Shaping a minibinder for a sulfur carrier protein

A phenylalanine on a strand offers its aromatic ring at the binding site of our target, the molybdopterin synthase sulfur carrier subunit from Pseudomonadota. The site also includes other nonpolar strand residues, an acidic loop and a proline-containing tail. All structures and binding outcomes here are computed, and none is measured.

Target sequence: MSKELTVRYFAMFRENAGKTEERVTTSAATAADLFRELHDRHGSAEPLAHCKVAINDEMASWDSVLTDGDTVLLFPPVAGG

Starting binder, 67 residues: MTKRLRLALQIAQMVINDPRPPTSSFFTDIENFLRNAGRGVSPEDDRKVDATLRKLFVVRQALKAMQ

This is the structural model for those sequences.
């Protein structure tokens, strides 16, 4: 089912997306699915295992299930690796 | 403390603890995130925010000195 999320981009992801946050309508079930769907936004060549995600102000796993209205924050690796 | 402040402190601690140098944009964004999350908090939480910002500053200066 389609859901509406707020996605926030951190550091290099913010620079590549050209914005701090955006509203996203998606059918992605998990944070990992969302990360891959948004590839053109964040521009990451890194495996998602090297990145971090937070959902509703809490650090989360990439397997976390997304719910309508969630705020998702995407972090690149801390070091420019 | 709020969930947002706890998250900001967690991210900042990841930066402080990482032996690799973070990017300049990572420092900027974590400092901004922490300052914003630290608005209107208790004096105890405010001291924790200030202490963490000072640690981030020390790390940033140490990395500049190595360039």
């Amino acid at each position: 089912m389609s859901k509406e999320l707020t996605v926030r981009y951190f550091a290099m992801f913010r620079e590549n997306a050209g914005k701090t946050e955006e509203r996203v309508t998606t059918s992605a079930a998990t944070a990992a699915d969302l990360f891959r769907e948004l590839h053109d936004r964040h521009g990451s060549a890194e495996p998602l295992a090297h990145c971090k995600v937070a959902i509703n102000d809490e650090m989360a796993s990439w397997d976390s299930v997304l719910t309508d209205g969630d705020t998702v924050l995407l972090f690149p690796p801390v070091a420019g690796g | 403390m709020t969930k947002r402040l706890r998250l900001a402190l967690q991210i900042a601690q990841m930066v402080i603890n990482d032996p690799r140098p973070p990017t300049s944009s990572f420092f900027t964004d974590i400092e901004n995130f922490l300052r914003n999350a630290g608005r209107g908090v208790s004096p105890e939480d405010d001291r924790k925010v200030d202490a963490t910002l000072r640690k981030l500053f020390v790390v940033r200066q140490a990395l500049k000195a190595m360039q």

The binder meets the target with two helices and the loop between them. Helix 1 lies against target D57, E58 and M59, while helix 2 covers that phenylalanine, target F10. Every mutation is in the binder, and each mutant is compared with the parent, meaning the best design so far.

Q: What does F27L, in helix 2, do?

A: It brings a predicted gain and becomes the parent. Neither side chain keeps steady contact with the target, so the effect is probably indirect. Binder F26 trades target F10 for P77, binder I30 reaches target F75, and binder P22 leaves target V78.

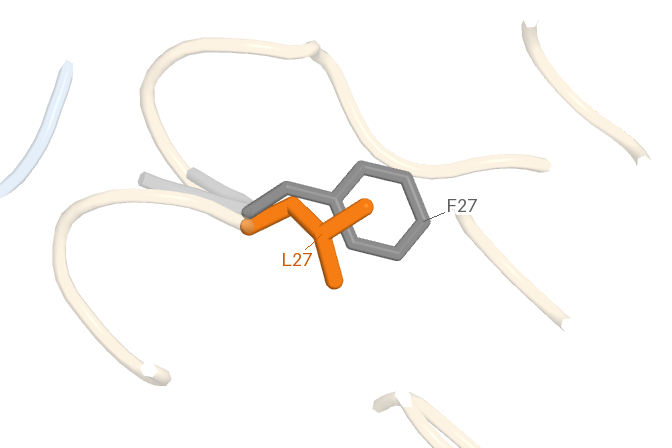
F27L, with the old side chain gray and the new one orange; target residues, blue in other close-ups, are too distant to be drawn. These views use one predicted model apiece and draw its polar contacts as dashes; the text counts only contacts that most of the models share.

Q: How does F33W, further along helix 2, compare?

A: It ranks lower. Phenylalanine rests against target F10 and L73, and tryptophan adds F75. Meanwhile, the salt bridge from binder R4 to target D57 disappears, suggesting that the larger ring is accommodated at a cost elsewhere.

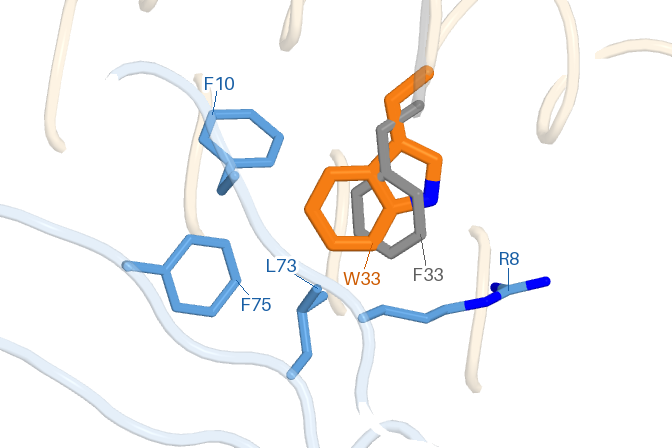
F33W beside target R8, F10, L73 and F75.

Q: What about a small polar residue there, F33S?

A: Predicted affinity falls. Serine only grazes target F10 and misses L73, and binder I30 loses its hold on target F10 and F75. Serine probably leaves this nonpolar patch poorly covered.

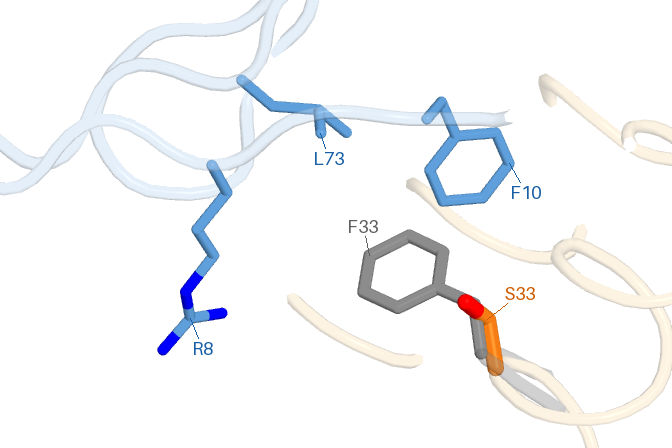
F33S with target R8, F10 and L73.

Q: What follows from D18P in the connecting loop?

A: The result is a predicted loss. Aspartate hardly reaches target V78, whereas proline settles against it. Proline also restricts the backbone, which may cost the loop more than the contact returns.

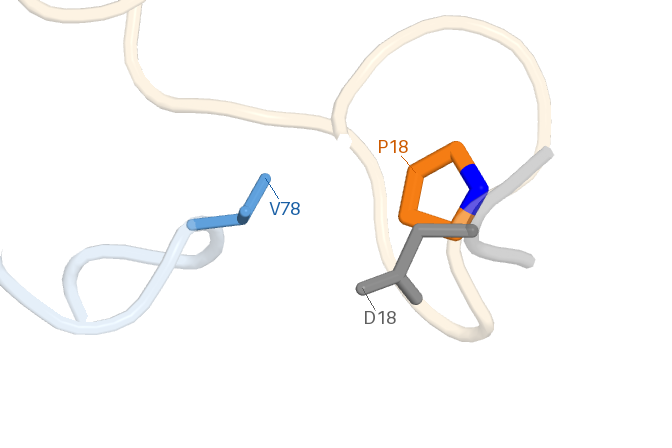
D18P next to target V78.

Q: How does V15F, in helix 1, fare?

A: This mutant ranks below the parent. Both side chains lean on target V78, so the ring finds no new partner, and binder F26 loses target P77. The extra bulk may disturb the fit along the target's tail.

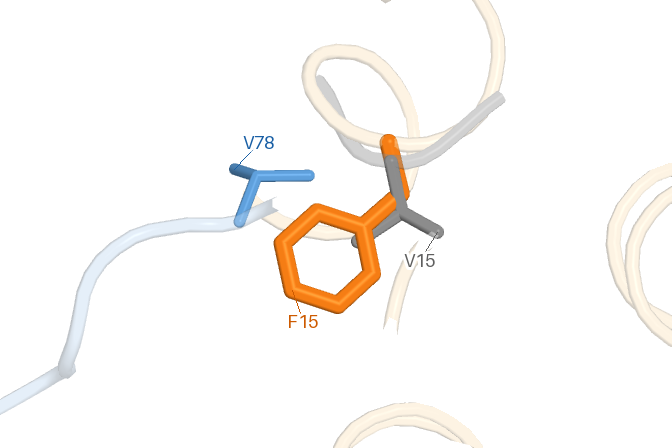
V15F alongside target V78.

Q: Back in the loop, what does D18I do?

A: It lowers predicted affinity. Isoleucine makes fuller contact with target V78 than aspartate does, and binder M14 gains target M59, but binder V15 and R20 let go of target V78 and A79, respectively. As with proline, added contact here seems to bring no net benefit.

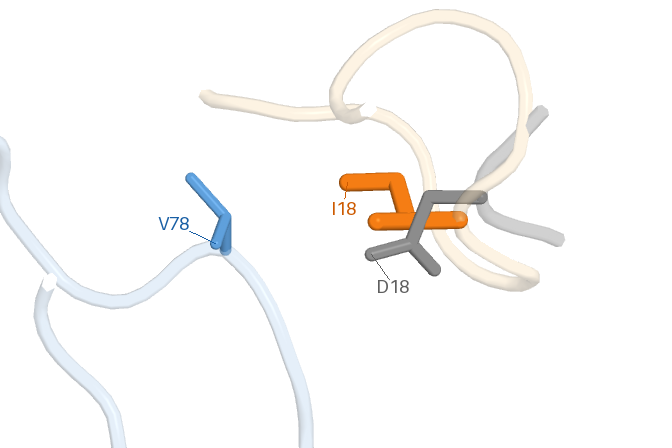
D18I shown with target V78.

Q: What happens with F26I in helix 2?

A: A predicted loss follows. Phenylalanine spans target A11, F75, P76, P77 and V78, while isoleucine no longer reaches F75 or P77. A broad ring appears better suited to this surface than a shorter, branched side chain.

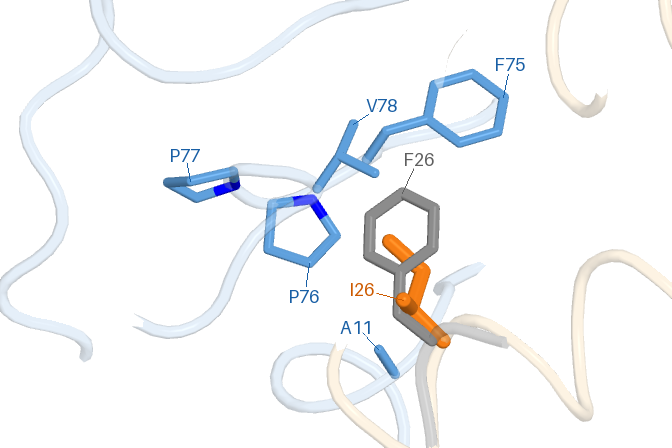
F26I among target A11, F75, P76, P77 and V78.

Q: Where does I30S, a turn further along, rank?

A: It ranks far higher and becomes the parent. Isoleucine lies against target F10 and F75, whereas serine merely brushes F10. Binder I11 now reaches target F10, and binder M14 meets target M59 and V78, although binder V15 leaves V78 and binder S25 loses its hydrogen bond to target E15. The smaller residue may let helix 1 seat itself better.

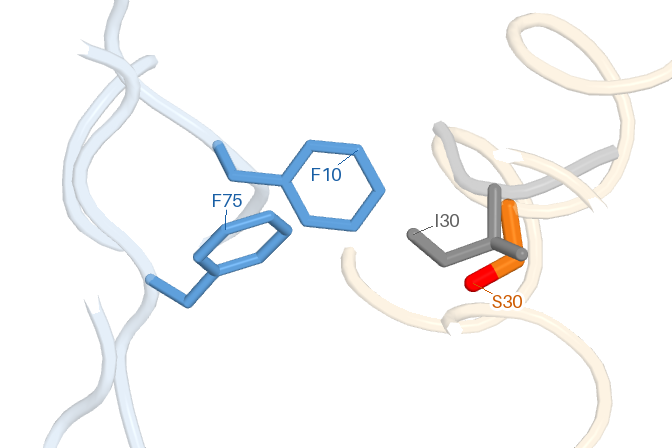
I30S near target F10 and F75.

Q: What is the effect of F33R in helix 2?

A: Predicted affinity falls sharply. Arginine retains contact with target F10 but gives up L73, and binder R4 separates from target D57, breaking their salt bridge. A charged group is probably a poor substitute for a ring on this nonpolar patch.

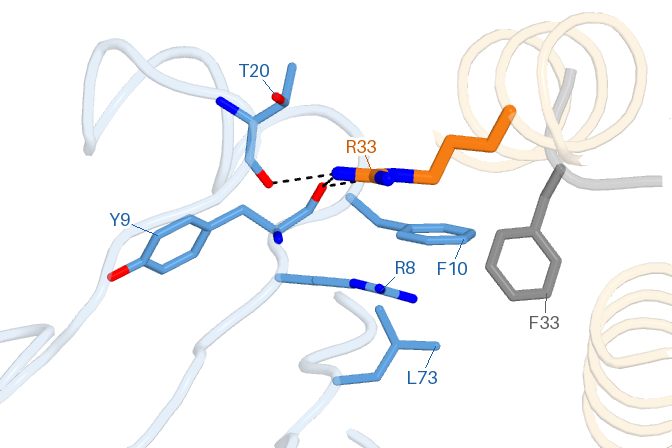
F33R with target R8, Y9, F10, T20 and L73.

Q: How do I11V in helix 1 and S24E in helix 2 fare together?

A: The pair gives a predicted gain, and both mutations are carried forward. Valine touches target F10 and F75 as isoleucine does, and position 24 has no lasting target contact before or after. Binder D29 gains packing against target A11, while binder M14 loses target M59. These contacts do not explain the gain, and neither mutation can be credited alone.

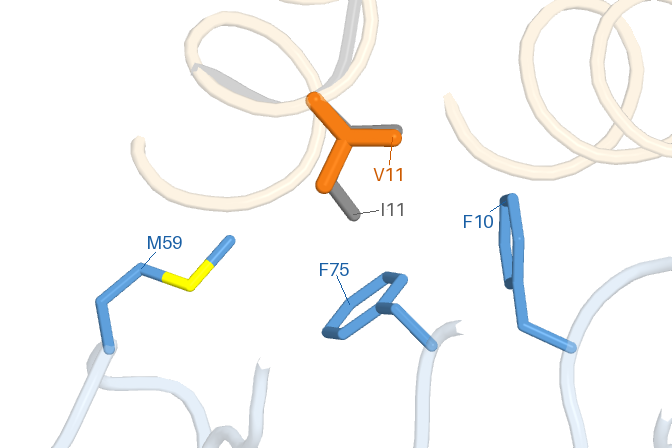
I11V beside target F10, M59 and F75.

Q: What comes of pairing K3Y in helix 1 with S25L in helix 2?

A: The ranking is about unchanged, so the parent stays. Tyrosine remains against target E58 but cannot form lysine's salt bridge. Leucine gives up serine's hydrogen bond to the target M12 backbone and extends its packing from A11 to M12 and E15. Lost polar interactions and added packing may offset each other.

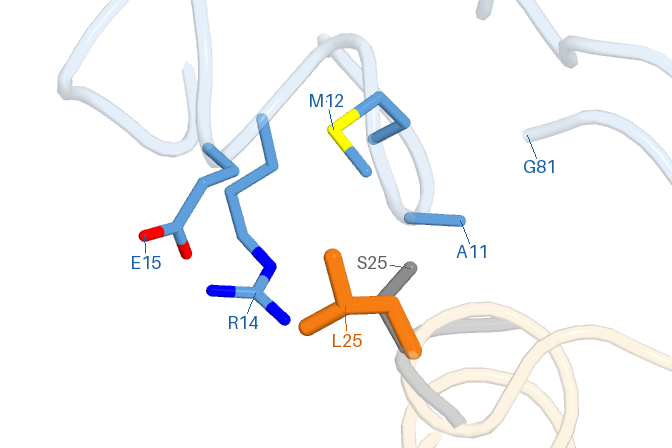
S25L with target A11, M12, R14, E15 and G81.

Q: What does L7W do in helix 1?

A: It causes a large predicted loss. Leucine sits against target A54, D57 and M59, and tryptophan keeps those partners while adding L73 and F75. The contacts alone do not explain the loss, though the bulky ring may fit with strain.

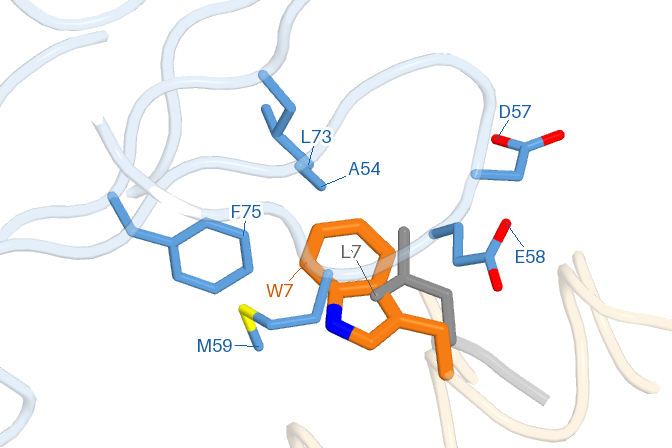
L7W among target A54, D57, E58, M59, L73 and F75.

Q: And L7K, at the same position?

A: It ranks far lower. Lysine keeps none of leucine's contacts, and the binder shifts on the target. Binder R4, M14 and D29 lose their packing against target D57, K52 and A11, respectively. Leucine's site probably cannot accommodate a charge shielded from water.

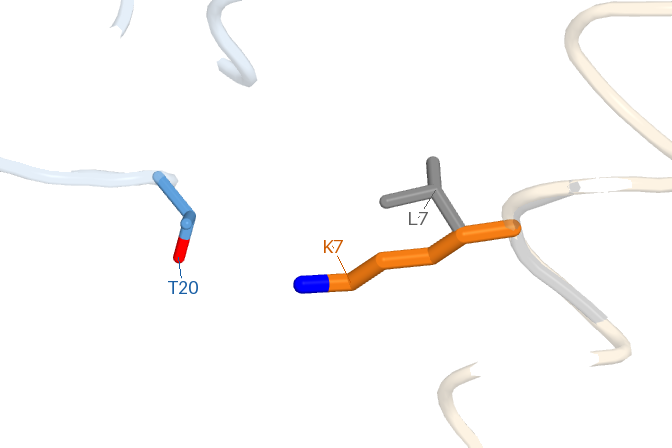
L7K, with the old binder laid onto the new pose and target T20 drawn.

Q: How does S25V compare, in helix 2?

A: Predicted affinity holds roughly level, and the parent is kept. Like leucine, valine touches target A11, M12 and E15 but lacks serine's hydrogen bond to the M12 backbone. Binder T23 gains target G81, while binder M14 and F26 lose target K52 and F75, respectively. The exchanges appear to balance.

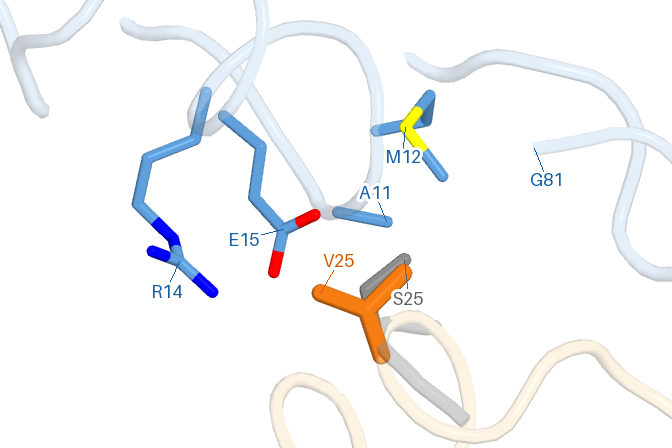
S25V near target A11, M12, R14, E15 and G81.

Q: What changes with R4N in helix 1?

A: The mutant ranks about the same and is not carried forward. Asparagine stays against target D57, replacing arginine's salt bridge with a hydrogen bond. A neutral polar partner seems sufficient here.

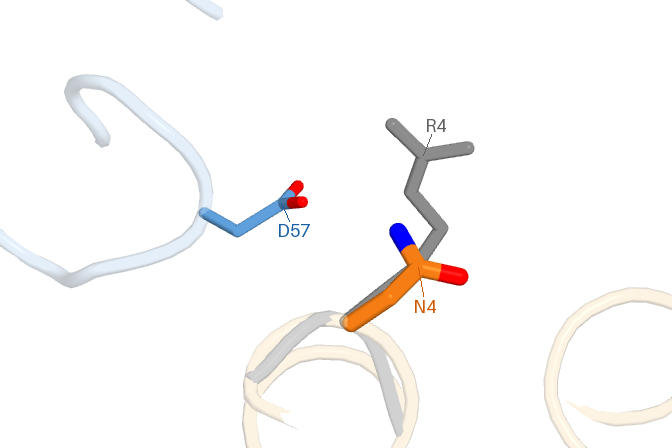
R4N next to target D57.

Q: What is the outcome of F26W in helix 2?

A: There is no clear predicted gain or loss, so phenylalanine stays. Tryptophan covers much the same surface, including target F10, A11, F75 and V78, and adds hydrogen bonding to the backbone of P76 and P77. Binder S25 switches its hydrogen bond from target M12 to E15, and binder D29 loses packing against target A11. Either ring appears to suit this site.

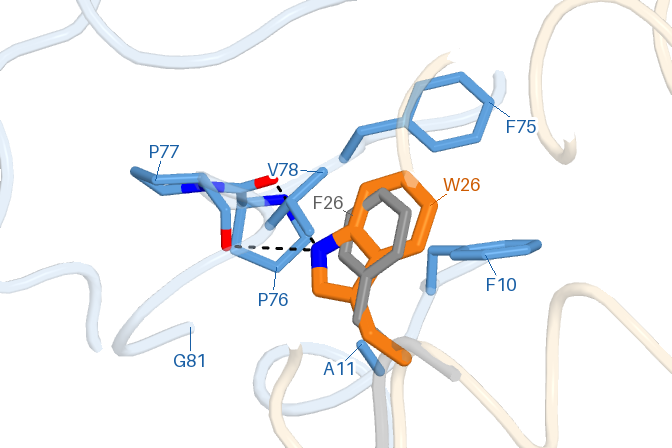
F26W with target F10, A11, F75, P76, P77, V78 and G81.

The best design overall carries I11V, S24E, F27L and I30S. It ranks far higher than the start, and its interface is predicted with confidence.

Final sequence: MTKRLRLALQVAQMVINDPRPPTESFLTDSENFLRNAGRGVSPEDDRKVDATLRKLFVVRQALKAMQ

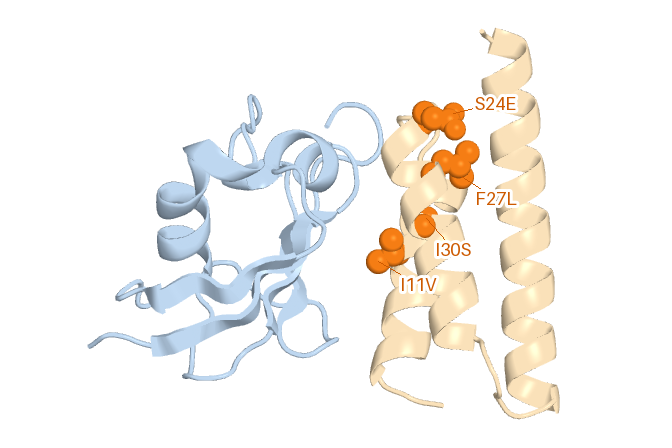
The final complex, with the target pale blue, the binder pale orange and side chains that differ from the start as orange spheres.

What does this target want from a binder? The predictions favor nonpolar side chains of well-matched size. Binder position 7 prefers leucine, against target A54, D57 and M59, to either tryptophan or lysine. Position 33 prefers phenylalanine on target F10 to a larger ring, a small polar residue or a charge. Position 26 favors an aromatic ring reaching from target A11 to the tail. Between the helices, the favored arrangement is a small serine at position 30, with valine or isoleucine at position 11 touching target F10 and F75. Leucine is preferred to phenylalanine at position 27, despite having no steady target contact.

Polar contacts surround this center in the model. Binder K3, R4 and D29 pair with target E58, D57 and R14, respectively, and binder T23 forms a backbone hydrogen bond with target V78. Binder positions 4 and 25 tolerate the alternatives tried. The predictions argue most strongly against a positive charge at positions 7 and 33 and a bulky ring at 7. They also discourage phenylalanine at 15 and proline or isoleucine at 18: touching more of the target does not reliably raise predicted affinity.